Antibody Fv designs against the SseB N-terminal domain-containing protein of Leucobacter komagatae

Target sequence: MIPPVLYLPMRMSDDGTSGADLRELPDGRRALLAYTALDRLALQCGEEQPWSLVGIEALAELKSEHKFDVVAFDPEIAPQLRVGGKLL

Starting Fv: VH: QVQLQQSAAELARPGASVKMSCKASGYGAKIANIHWVKQRPGQGLEWIGYIYLNTGFTEYNQNFKDKTTLTADKSSSTAYMQLNSLTSEDSAVYYCARTRPTLSMAYWGQGTLVTVSA VL: DIVLTQSPASLAVSLGQRATISCRASESVKGEYFQYLNWFQQTPGQPPKLLIYGGSKLESGVPARFSGSGSGTDFSLNIHPMEEDDTAMYFCQQSHEVPWTFGGGTKLEIK

Co-folded model of the target and the binder:
């Protein structure tokens, strides 16, 4: 069962704007990374990773606003994709 | 550089309300998770609750749910805390703090002193 | 609510010696991957300063003479060697469950 809230790693731009971290999968699909617990986000993305909390109901709206194909729940992140405690 | 700047000290009468601010700046400020902590003179620390600046999501310590209201202004990266129906028990320093994904309060504002006197 | 009990309430330690402060939680503060037990230092007129997070992890910029240990419900903060600047109040704090709670504090001073 998916919890009522999700933790999303956020990508910060140089100008201070932010957006959800989207990743391209090997098959070419774009994935929204989402974690069901914040400690899972901290483990996989890093202890310095900016994040936001969203309600599960917001996923449909996010999909209509952002170009992603799937949601990856609690994905494992390879260590080489992290630098300085956050996603590359 | 991550910083939290709090509003100036407040002097109020019993029964009044005060609203204080906590402005976040630096890396990730617009999406920060802001916690509020109370410290009465010569006493320990009490956690009040938190707010996510970009979504407005909150959670409160039950002991403060009827005393406090947490709000946010996303565009200015500012969190607000309003204290209602002030009594002498509300005289304290109120801190805001920002967490990392480890749920550790790594960054603190300088505190806002609230003094309630007749 | 998780109650944190610190001991001792007050401690005097000679320069260069070891100070040990304990914190006992009424329920486990251990999550799936992290322990949600933090240690803070506070000097008068200043906000709390994070020293140790995750039970034993040293916050960036904090001297290595500070260390944390323990698991589940029993935790300790160690300061060795004790220096003059370490005179302060020390608090443990749990972020495992809402409401987040603090220990009652330990006043540490030079003997």
């Amino acid at each position: 069962m998916i919890p009522p809230v999700l933790y999303l790693p956020m990508r910060m731009s140089d100008d201070g704007t932010s957006g959800a971290d989207l990743r391209e999968l090997p098959d070419g699909r774009r994935a929204l990374l989402a974690y069901t617990a914040l400690d899972r986000l901290a483990l996989q993305c890093g202890e310095e990773q900016p994040w936001s909390l969203v309600g599960i109901e917001a996923l449909a709206e996010l999909k209509s606003e952002h170009k992603f194909d799937v949601v990856a729940f609690d994905p494992e992140i390879a260590p080489q994709l992290r630098v300085g405690g956050k996603l590359l | 550089q991550v910083q939290l700047q709090q509003s100036a000290a407040e002097l109020a009468r019993p029964g009044a309300s005060v609203k204080m601010s906590c402005k976040a700046s630096g890396y990730g400020a617009k999406i920060a998770n802001i916690h509020w902590v109370k410290q009465r003179p010569g006493q320990g620390l009490e956690w009040i609750g938190y707010i996510y600046l970009n979504t407005g999501f909150t959670e409160y310590n039950q002991n403060f749910k009827d005393k406090t209201t947490l709000t946010a202004d996303k565009s200015s990266s500012t969190a607000y805390m309003q204290l209602n129906s002030l009594t002498s028990e509300d005289s304290a320093v109120y801190y805001c703090a920002r967490t990392r994904p480890t749920l550790s309060m790594a960054y603190w504002g300088q505190g806002t002193l609230v003094t309630v006197s007749a | 609510d998780i109650v944190l009990t610190q001991s001792p309430a007050s401690l005097a330690v000679s320069l260069g010696q070891r100070a040990t402060i304990s914190c006992r939680a009424s329920e486990s503060v251990k999550g799936e991957y992290f322990q949600y037990l933090n240690w803070f230092q506070q000097t008068p007129g200043q906000p709390p300063k994070l020293l140790i997070y995750g039970g034993s992890k040293l916050e960036s910029g904090v001297p290595a003479r500070f260390s944390g240990s323990g698991s589940g419900t029993d935790f300790s903060l160690n300061i060795h060697p004790m220096e003059e600047d370490d005179t302060a109040m020390y608090f443990c704090q749990q972020s495992h469950e809402v409401p987040w709670t603090f220990g009652g504090g330990t006043k540490l001073e030079i003997k």

Heavy and light chain residues carry the prefixes H: and L:, and target residues have none. Numbering runs sequentially along each chain, not by an antibody scheme. All structures and outcomes here come from computer modelling, and none has been confirmed by experiment.

The site comprises a helix from Leu38 to Leu43, a loop from Gly46 to Pro50, and a strand from Trp51 to Gly55, with Met10 and Met12 nearby. In the starting model, CDR-H1 covers the methionines and Pro50, CDR-H2 follows the strand, and CDR-H3 reaches the helix, Trp51, Glu47 and Glu48. The light chain meets Asp39, Arg40 and Glu47. Each design is made from the running best, initially the starting Fv, and compared with it.

1. With H: asparagine 54 to aspartate, predicted affinity rises. This CDR-H2 residue hydrogen-bonds to Ser52 both before and after. The mutation keeps the size of the side chain and adds a negative charge, but the contacts do not explain the gain. This design becomes the running best.

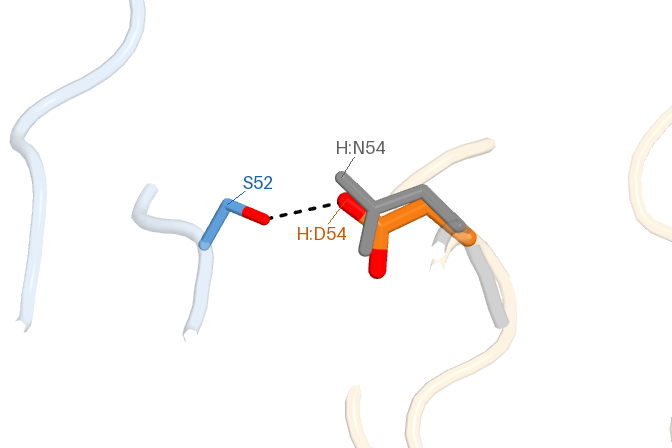
H: asparagine 54 to aspartate beside Ser52, with the old side chain gray, the new one orange and target residues blue, as in all close-ups. The close-ups each come from a single predicted structure, whose polar contacts are dashed; only those that persist from model to model count as bonds in the text.

2. Combining H: phenylalanine 57 to isoleucine with L: tyrosine 36 to arginine is predicted to stabilize the complex. In CDR-H2, the phenylalanine lies against Leu53, while the branched isoleucine reaches Val54 as well. In CDR-L1, a tyrosine that only grazes Asp39 gives way to an arginine that forms a salt bridge with it, and L:Glu32 no longer sits near that like charge. Either mutation could account for the gain, and both are carried forward.

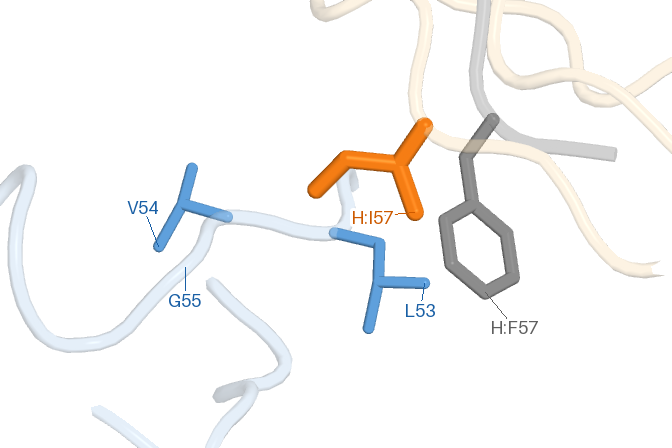
H: phenylalanine 57 to isoleucine, shown with Leu53, Val54 and Gly55.

3. Predicted affinity rises with H: glycine 28 to alanine. The glycine in CDR-H1 hardly meets Met12, whereas the new methyl group rests against Met12 and Pro50. Filling this small hydrophobic space probably outweighs the loss of the H:Ile31 contacts with Met12 and Trp51. The alanine joins the running best.

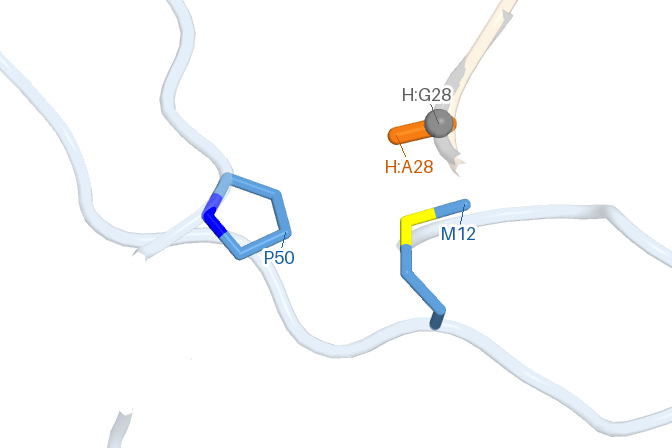
H: glycine 28 to alanine, next to Met12 and Pro50.

4. The mutation H: isoleucine 57 to glutamine is predicted to destabilize the complex. Glutamine still reaches Leu53 but loses Val54. A flexible side chain with a polar tip seems a poorer cover for this hydrophobic stretch of strand, and the isoleucine stays.

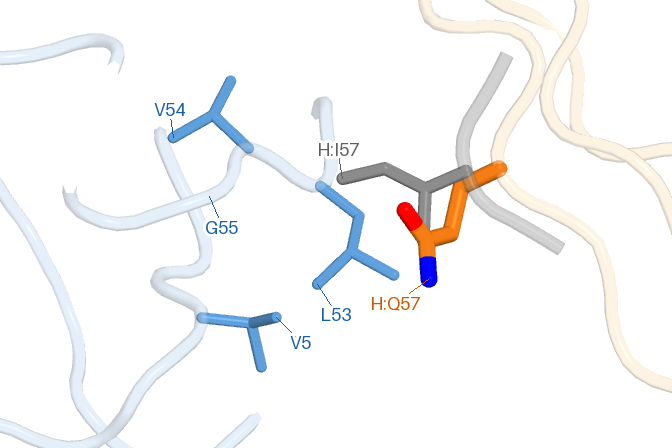
H: isoleucine 57 to glutamine, with Val5, Leu53, Val54 and Gly55.

5. When H: leucine 103 to valine is paired with L: arginine 36 to asparagine, predicted affinity falls sharply. The shorter valine in CDR-H3 loses Leu38, and the salt bridge to Asp39 becomes a neutral hydrogen bond. The Fv also shifts on the target, gaining hydrogen bonds to Trp51 and Ser52 while H:Tyr27 and H:Ala28 leave Met12. Both mutations plausibly loosen the hold on the helix, though their effects cannot be separated. Neither is kept.

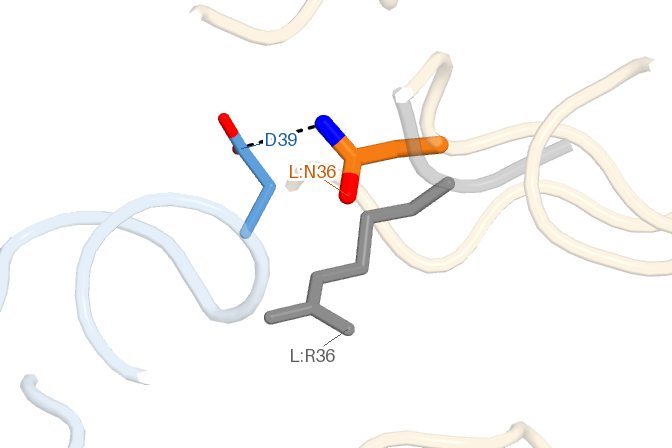
L: arginine 36 to asparagine at Asp39, with the old binder laid onto the new pose.

6. The design with H: tyrosine 52 to phenylalanine is predicted to destabilize the complex severely. The CDR-H2 ring still lies against Trp51 and Leu53, but the hydrogen bond to Trp51 and the contact with Ser52 disappear. Nearby, H:Thr55 loses its hydrogen bond to the Leu53 backbone and H:Ile57 loses Val54. Since only a hydroxyl is removed, that group appears to help align the whole loop with the strand. The tyrosine is retained.

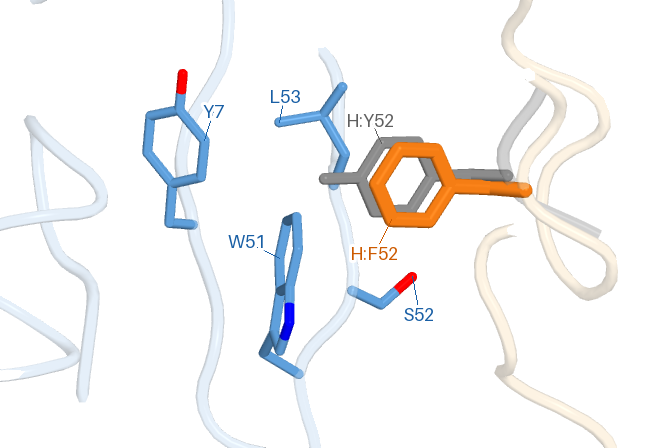
H: tyrosine 52 to phenylalanine, among Tyr7, Trp51, Ser52 and Leu53.

7. Predicted affinity falls steeply for H: asparagine 33 to leucine together with H: proline 101 to valine. Leucine in CDR-H1 touches Trp51 just as asparagine does. Valine in CDR-H3 keeps the proline's contacts with Leu41, Ala42, Glu47, Gln49 and Trp51, and adds Leu38. The contacts therefore do not explain the loss. Proline may be needed to hold the loop's shape, but the leucine could also be responsible. The running best is unchanged.

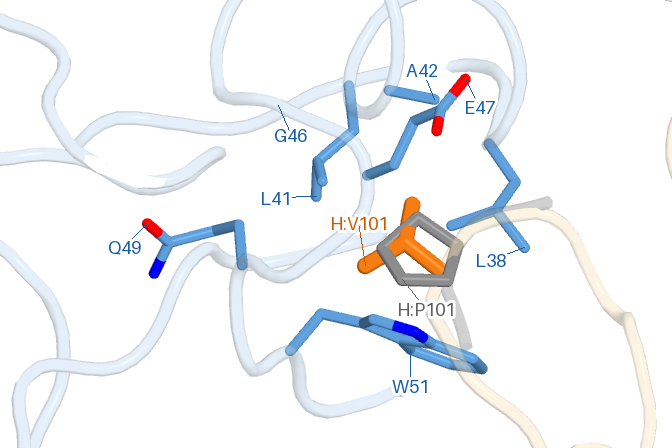
H: proline 101 to valine, surrounded by Leu38, Leu41, Ala42, Glu47, Gln49 and Trp51.

8. Introducing L: glycine 31 to tyrosine is predicted to stabilize the complex. Where glycine only brushes Asp39, tyrosine lies against Ala37 and hydrogen-bonds to Arg40. The neighboring L:Glu32 and L:Tyr33 give up backbone hydrogen bonds to Asp39, but the added coverage at the start of the helix apparently more than compensates. This becomes the running best.

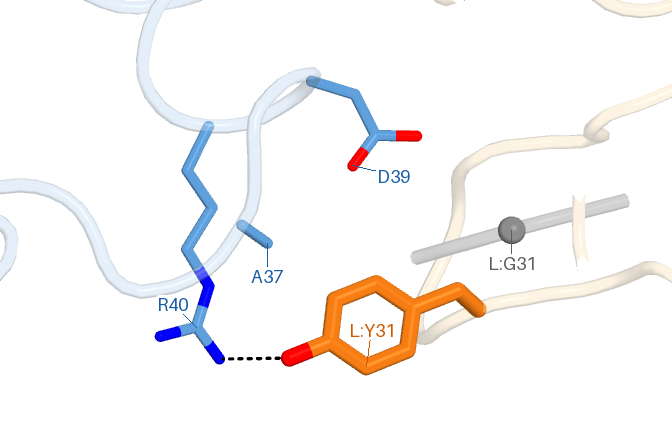
L: glycine 31 to tyrosine, near Ala37, Asp39 and Arg40.

9. This design combines H: threonine 99 to leucine, H: leucine 103 to isoleucine, H: methionine 105 to leucine and L: glutamine 35 to asparagine, and predicted affinity rises. H:Leu99 turns a marginal contact with Trp51 into hydrophobic packing, and H:Ile103 keeps Leu38 while adding Asp39. The other two positions make no consistent contact before or after. H:Arg100 gains a hydrogen bond to the Glu47 backbone, and H:Pro101 trades Leu38 and Leu41 for Gln49. A better-seated CDR-H3 is a reasonable inference, but no single mutation can be credited. All four are carried forward.

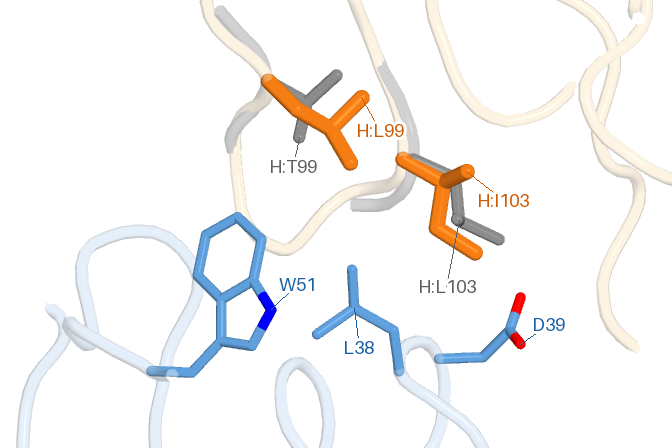
H: leucine 103 to isoleucine and H: threonine 99 to leucine, with Leu38, Asp39 and Trp51.

10. After L: phenylalanine 34 to tyrosine, predicted affinity is essentially unchanged. The phenylalanine in CDR-L1 rests on Asp39 and Leu43, while tyrosine keeps only a faint contact with Asp39. L:Tyr31 picks up Asp39, which may offset the loss. The running best keeps its phenylalanine.

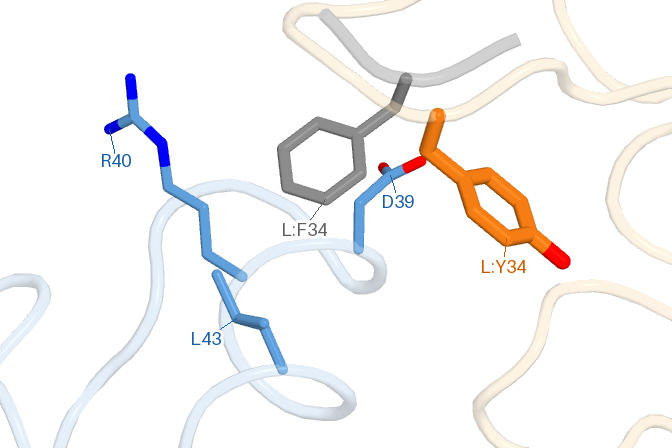
L: phenylalanine 34 to tyrosine, beside Asp39, Arg40 and Leu43.

11. With H: tyrosine 52 to tryptophan, predicted affinity falls. The larger ring covers Trp51, Ser52 and Leu53 but does not reproduce the hydrogen bond to Trp51. As with phenylalanine, the H:Thr55 bond to the Leu53 backbone goes too. An aromatic ring without the hydroxyl again seems insufficient, and the mutation is dropped.

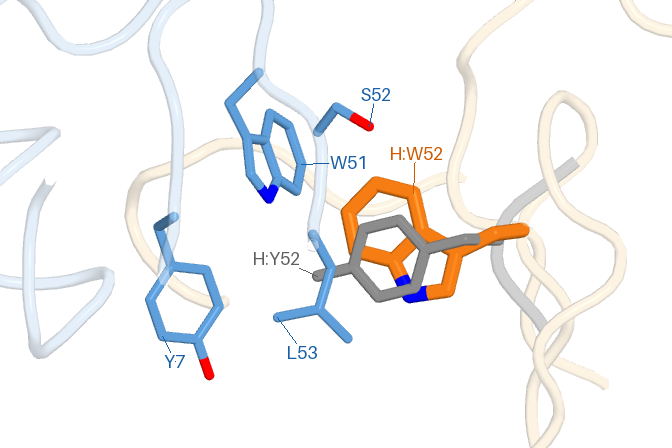
H: tyrosine 52 to tryptophan, with Tyr7, Trp51, Ser52 and Leu53.

12. The pair H: isoleucine 57 to phenylalanine and H: leucine 99 to phenylalanine is predicted to destabilize the complex greatly. The original side chains cover Leu53 and Val54, and Trp51, respectively. The variant cannot be placed reliably, so its contacts are unknown. Earlier designs accommodate H:Phe57, which makes crowding at H:99 a plausible but unproven cause. Both mutations are discarded.

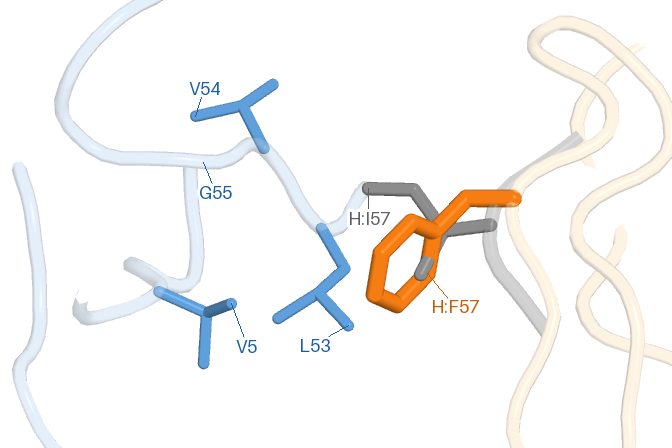
H: isoleucine 57 to phenylalanine near Val5, Leu53 and Val54, with the variant laid onto the earlier design's pose.

13. Applying H: arginine 100 to lysine, H: proline 101 to leucine, L: tyrosine 31 to histidine and L: tyrosine 53 to isoleucine makes predicted affinity fall sharply. In the running best, H:Arg100 forms a salt bridge with Glu48 and bonds to the Glu47 backbone, with H:Pro101 nestled beside it. L:Tyr31 touches Ala37, and the framework residue L:Tyr53 hydrogen-bonds to Glu47. Disturbing several partners of Glu47 at once may be too much, but the modelled arrangement is too uncertain to assign a cause. None is kept.

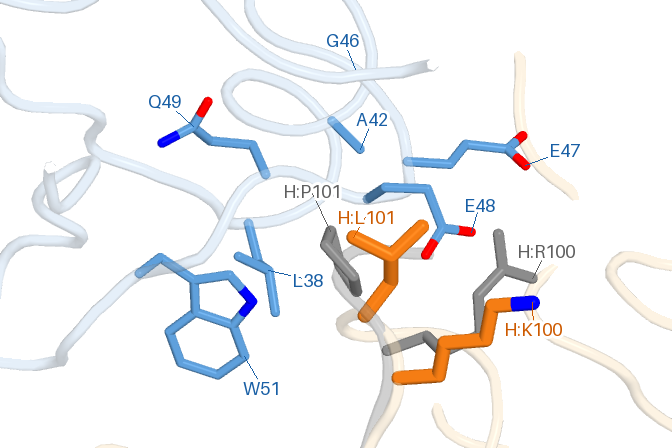
H: proline 101 to leucine and H: arginine 100 to lysine, with Leu38, Ala42, Glu47, Glu48, Gln49 and Trp51.

14. Predicted affinity falls when H: tyrosine 50 to valine accompanies H: isoleucine 57 to histidine. Valine loses the tyrosine's slight contact with Leu53, and histidine leaves Val54 and only skims Leu53. H:Tyr52 and H:Thr55 also lose their hydrogen bonds to the strand. The result fits a preference for nonpolar packing at H:57, although H:Tyr50 may also support the loop. The running best stands.

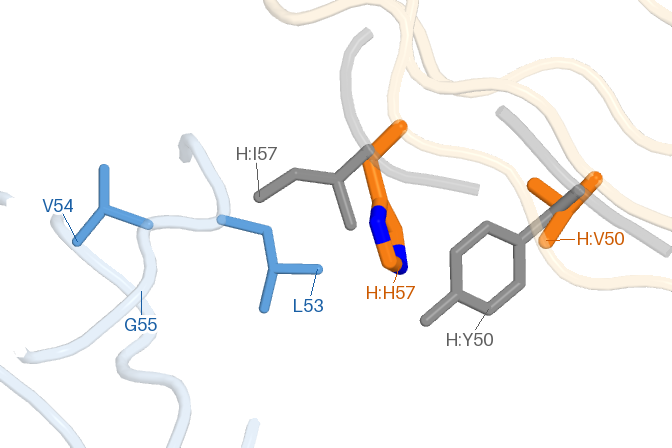
H: isoleucine 57 to histidine and H: tyrosine 50 to valine, along Leu53, Val54 and Gly55.

15. The mutation L: lysine 57 to arginine is predicted to leave the complex about as stable as before. The lysine in CDR-L2 is only just within reach of Glu47 in the running best, and arginine forms a salt bridge there. Meanwhile H:Ile103 loses Asp39. The new bridge may add little to a glutamate that already has partners, and the lysine stays.

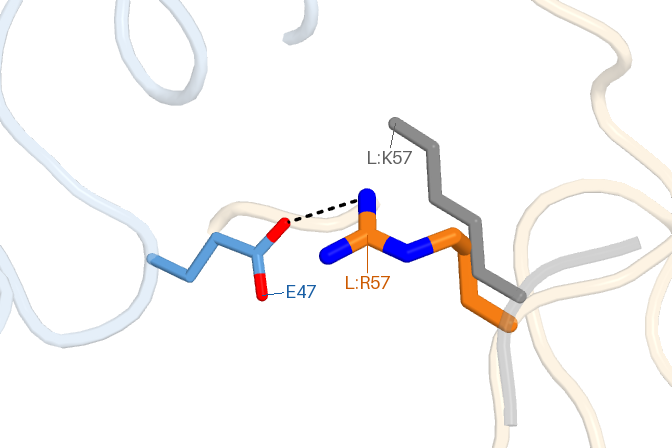
L: lysine 57 to arginine, facing Glu47.

16. With H: proline 101 to tyrosine, predicted affinity falls steeply. The proline fits among Ala42, Glu47, Gln49 and Trp51, whereas the variant has no dependable placement. This single mutation shows that the position is sensitive by itself, probably because it needs a compact side chain, a constrained backbone or both. The proline is retained.

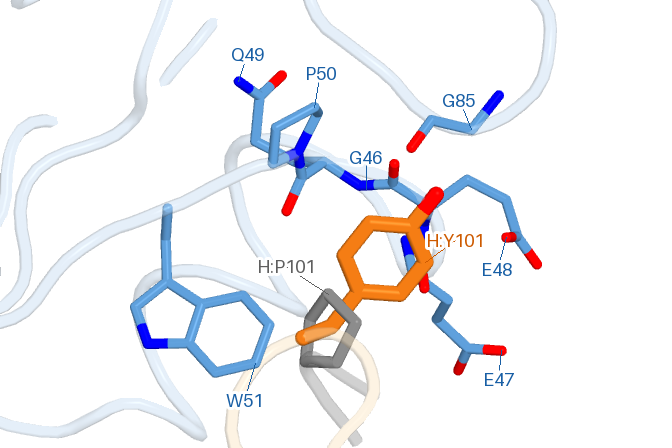
H: proline 101 to tyrosine near Glu47, Gln49, Pro50 and Trp51, with the variant laid onto the earlier design's pose.

17. For H: aspartate 54 to serine, predicted affinity holds roughly level. Serine preserves the hydrogen bond to Ser52, so a negative charge appears unnecessary. Asparagine makes that bond too, and its poorer showing remains unexplained. The running best keeps the aspartate.

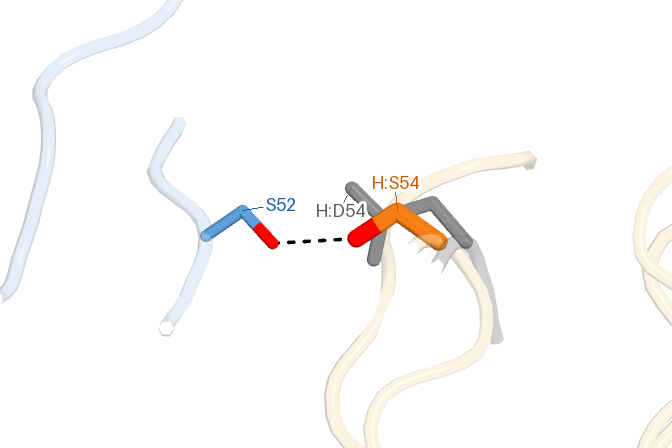
H: aspartate 54 to serine, next to Ser52.

Design 9 is the best overall, with a confidently modelled interface and a predicted affinity far above that of the starting Fv. It carries H:Ala28, H:Asp54, H:Ile57, H:Leu99, H:Ile103, H:Leu105, L:Tyr31, L:Asn35 and L:Arg36.

Final Fv: VH: QVQLQQSAAELARPGASVKMSCKASGYAAKIANIHWVKQRPGQGLEWIGYIYLDTGITEYNQNFKDKTTLTADKSSSTAYMQLNSLTSEDSAVYYCARLRPTISLAYWGQGTLVTVSA VL: DIVLTQSPASLAVSLGQRATISCRASESVKYEYFNRLNWFQQTPGQPPKLLIYGGSKLESGVPARFSGSGSGTDFSLNIHPMEEDDTAMYFCQQSHEVPWTFGGGTKLEIK

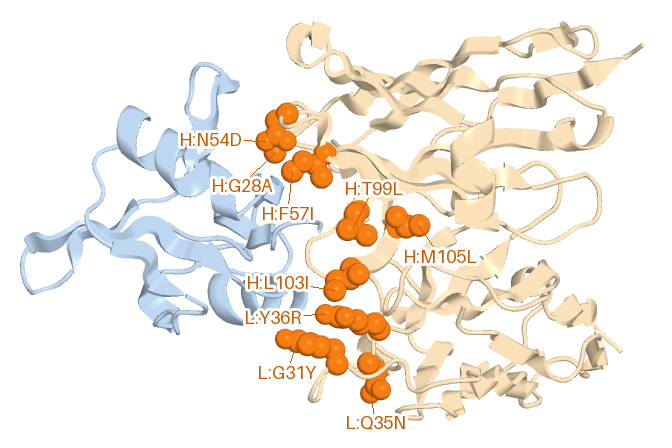
The whole final complex, with the target pale blue, the binder pale orange and side chains that differ from the start as orange spheres.

Along the target's strand, the predictions favor tyrosine at H:52 to hydrogen-bond with Trp51, aspartate or serine at H:54 for Ser52, and a branched hydrophobic residue at H:57 over Leu53 and Val54. The best design also keeps H:Thr55 bonded to the strand's backbone. Beside Met12 and Pro50, alanine at H:28 is favored over glycine, and at the start of the helix, so is tyrosine at L:31.

Between helix and loop, the predictions favor proline at H:101. They also support aliphatic side chains at H:99 and H:103 against Trp51 and Leu38, arginines at L:36 and H:100 opposite Asp39 and Glu48, and L:Tyr53 at Glu47, although these positions are varied only in combination with others.

The changes to avoid, on these predictions, are losing the H:Tyr52 hydroxyl, placing a polar side chain at H:57 and putting a bulky ring at H:101. An extra salt bridge to Glu47 or a hydroxyl on L:Phe34 brings no clear predicted benefit.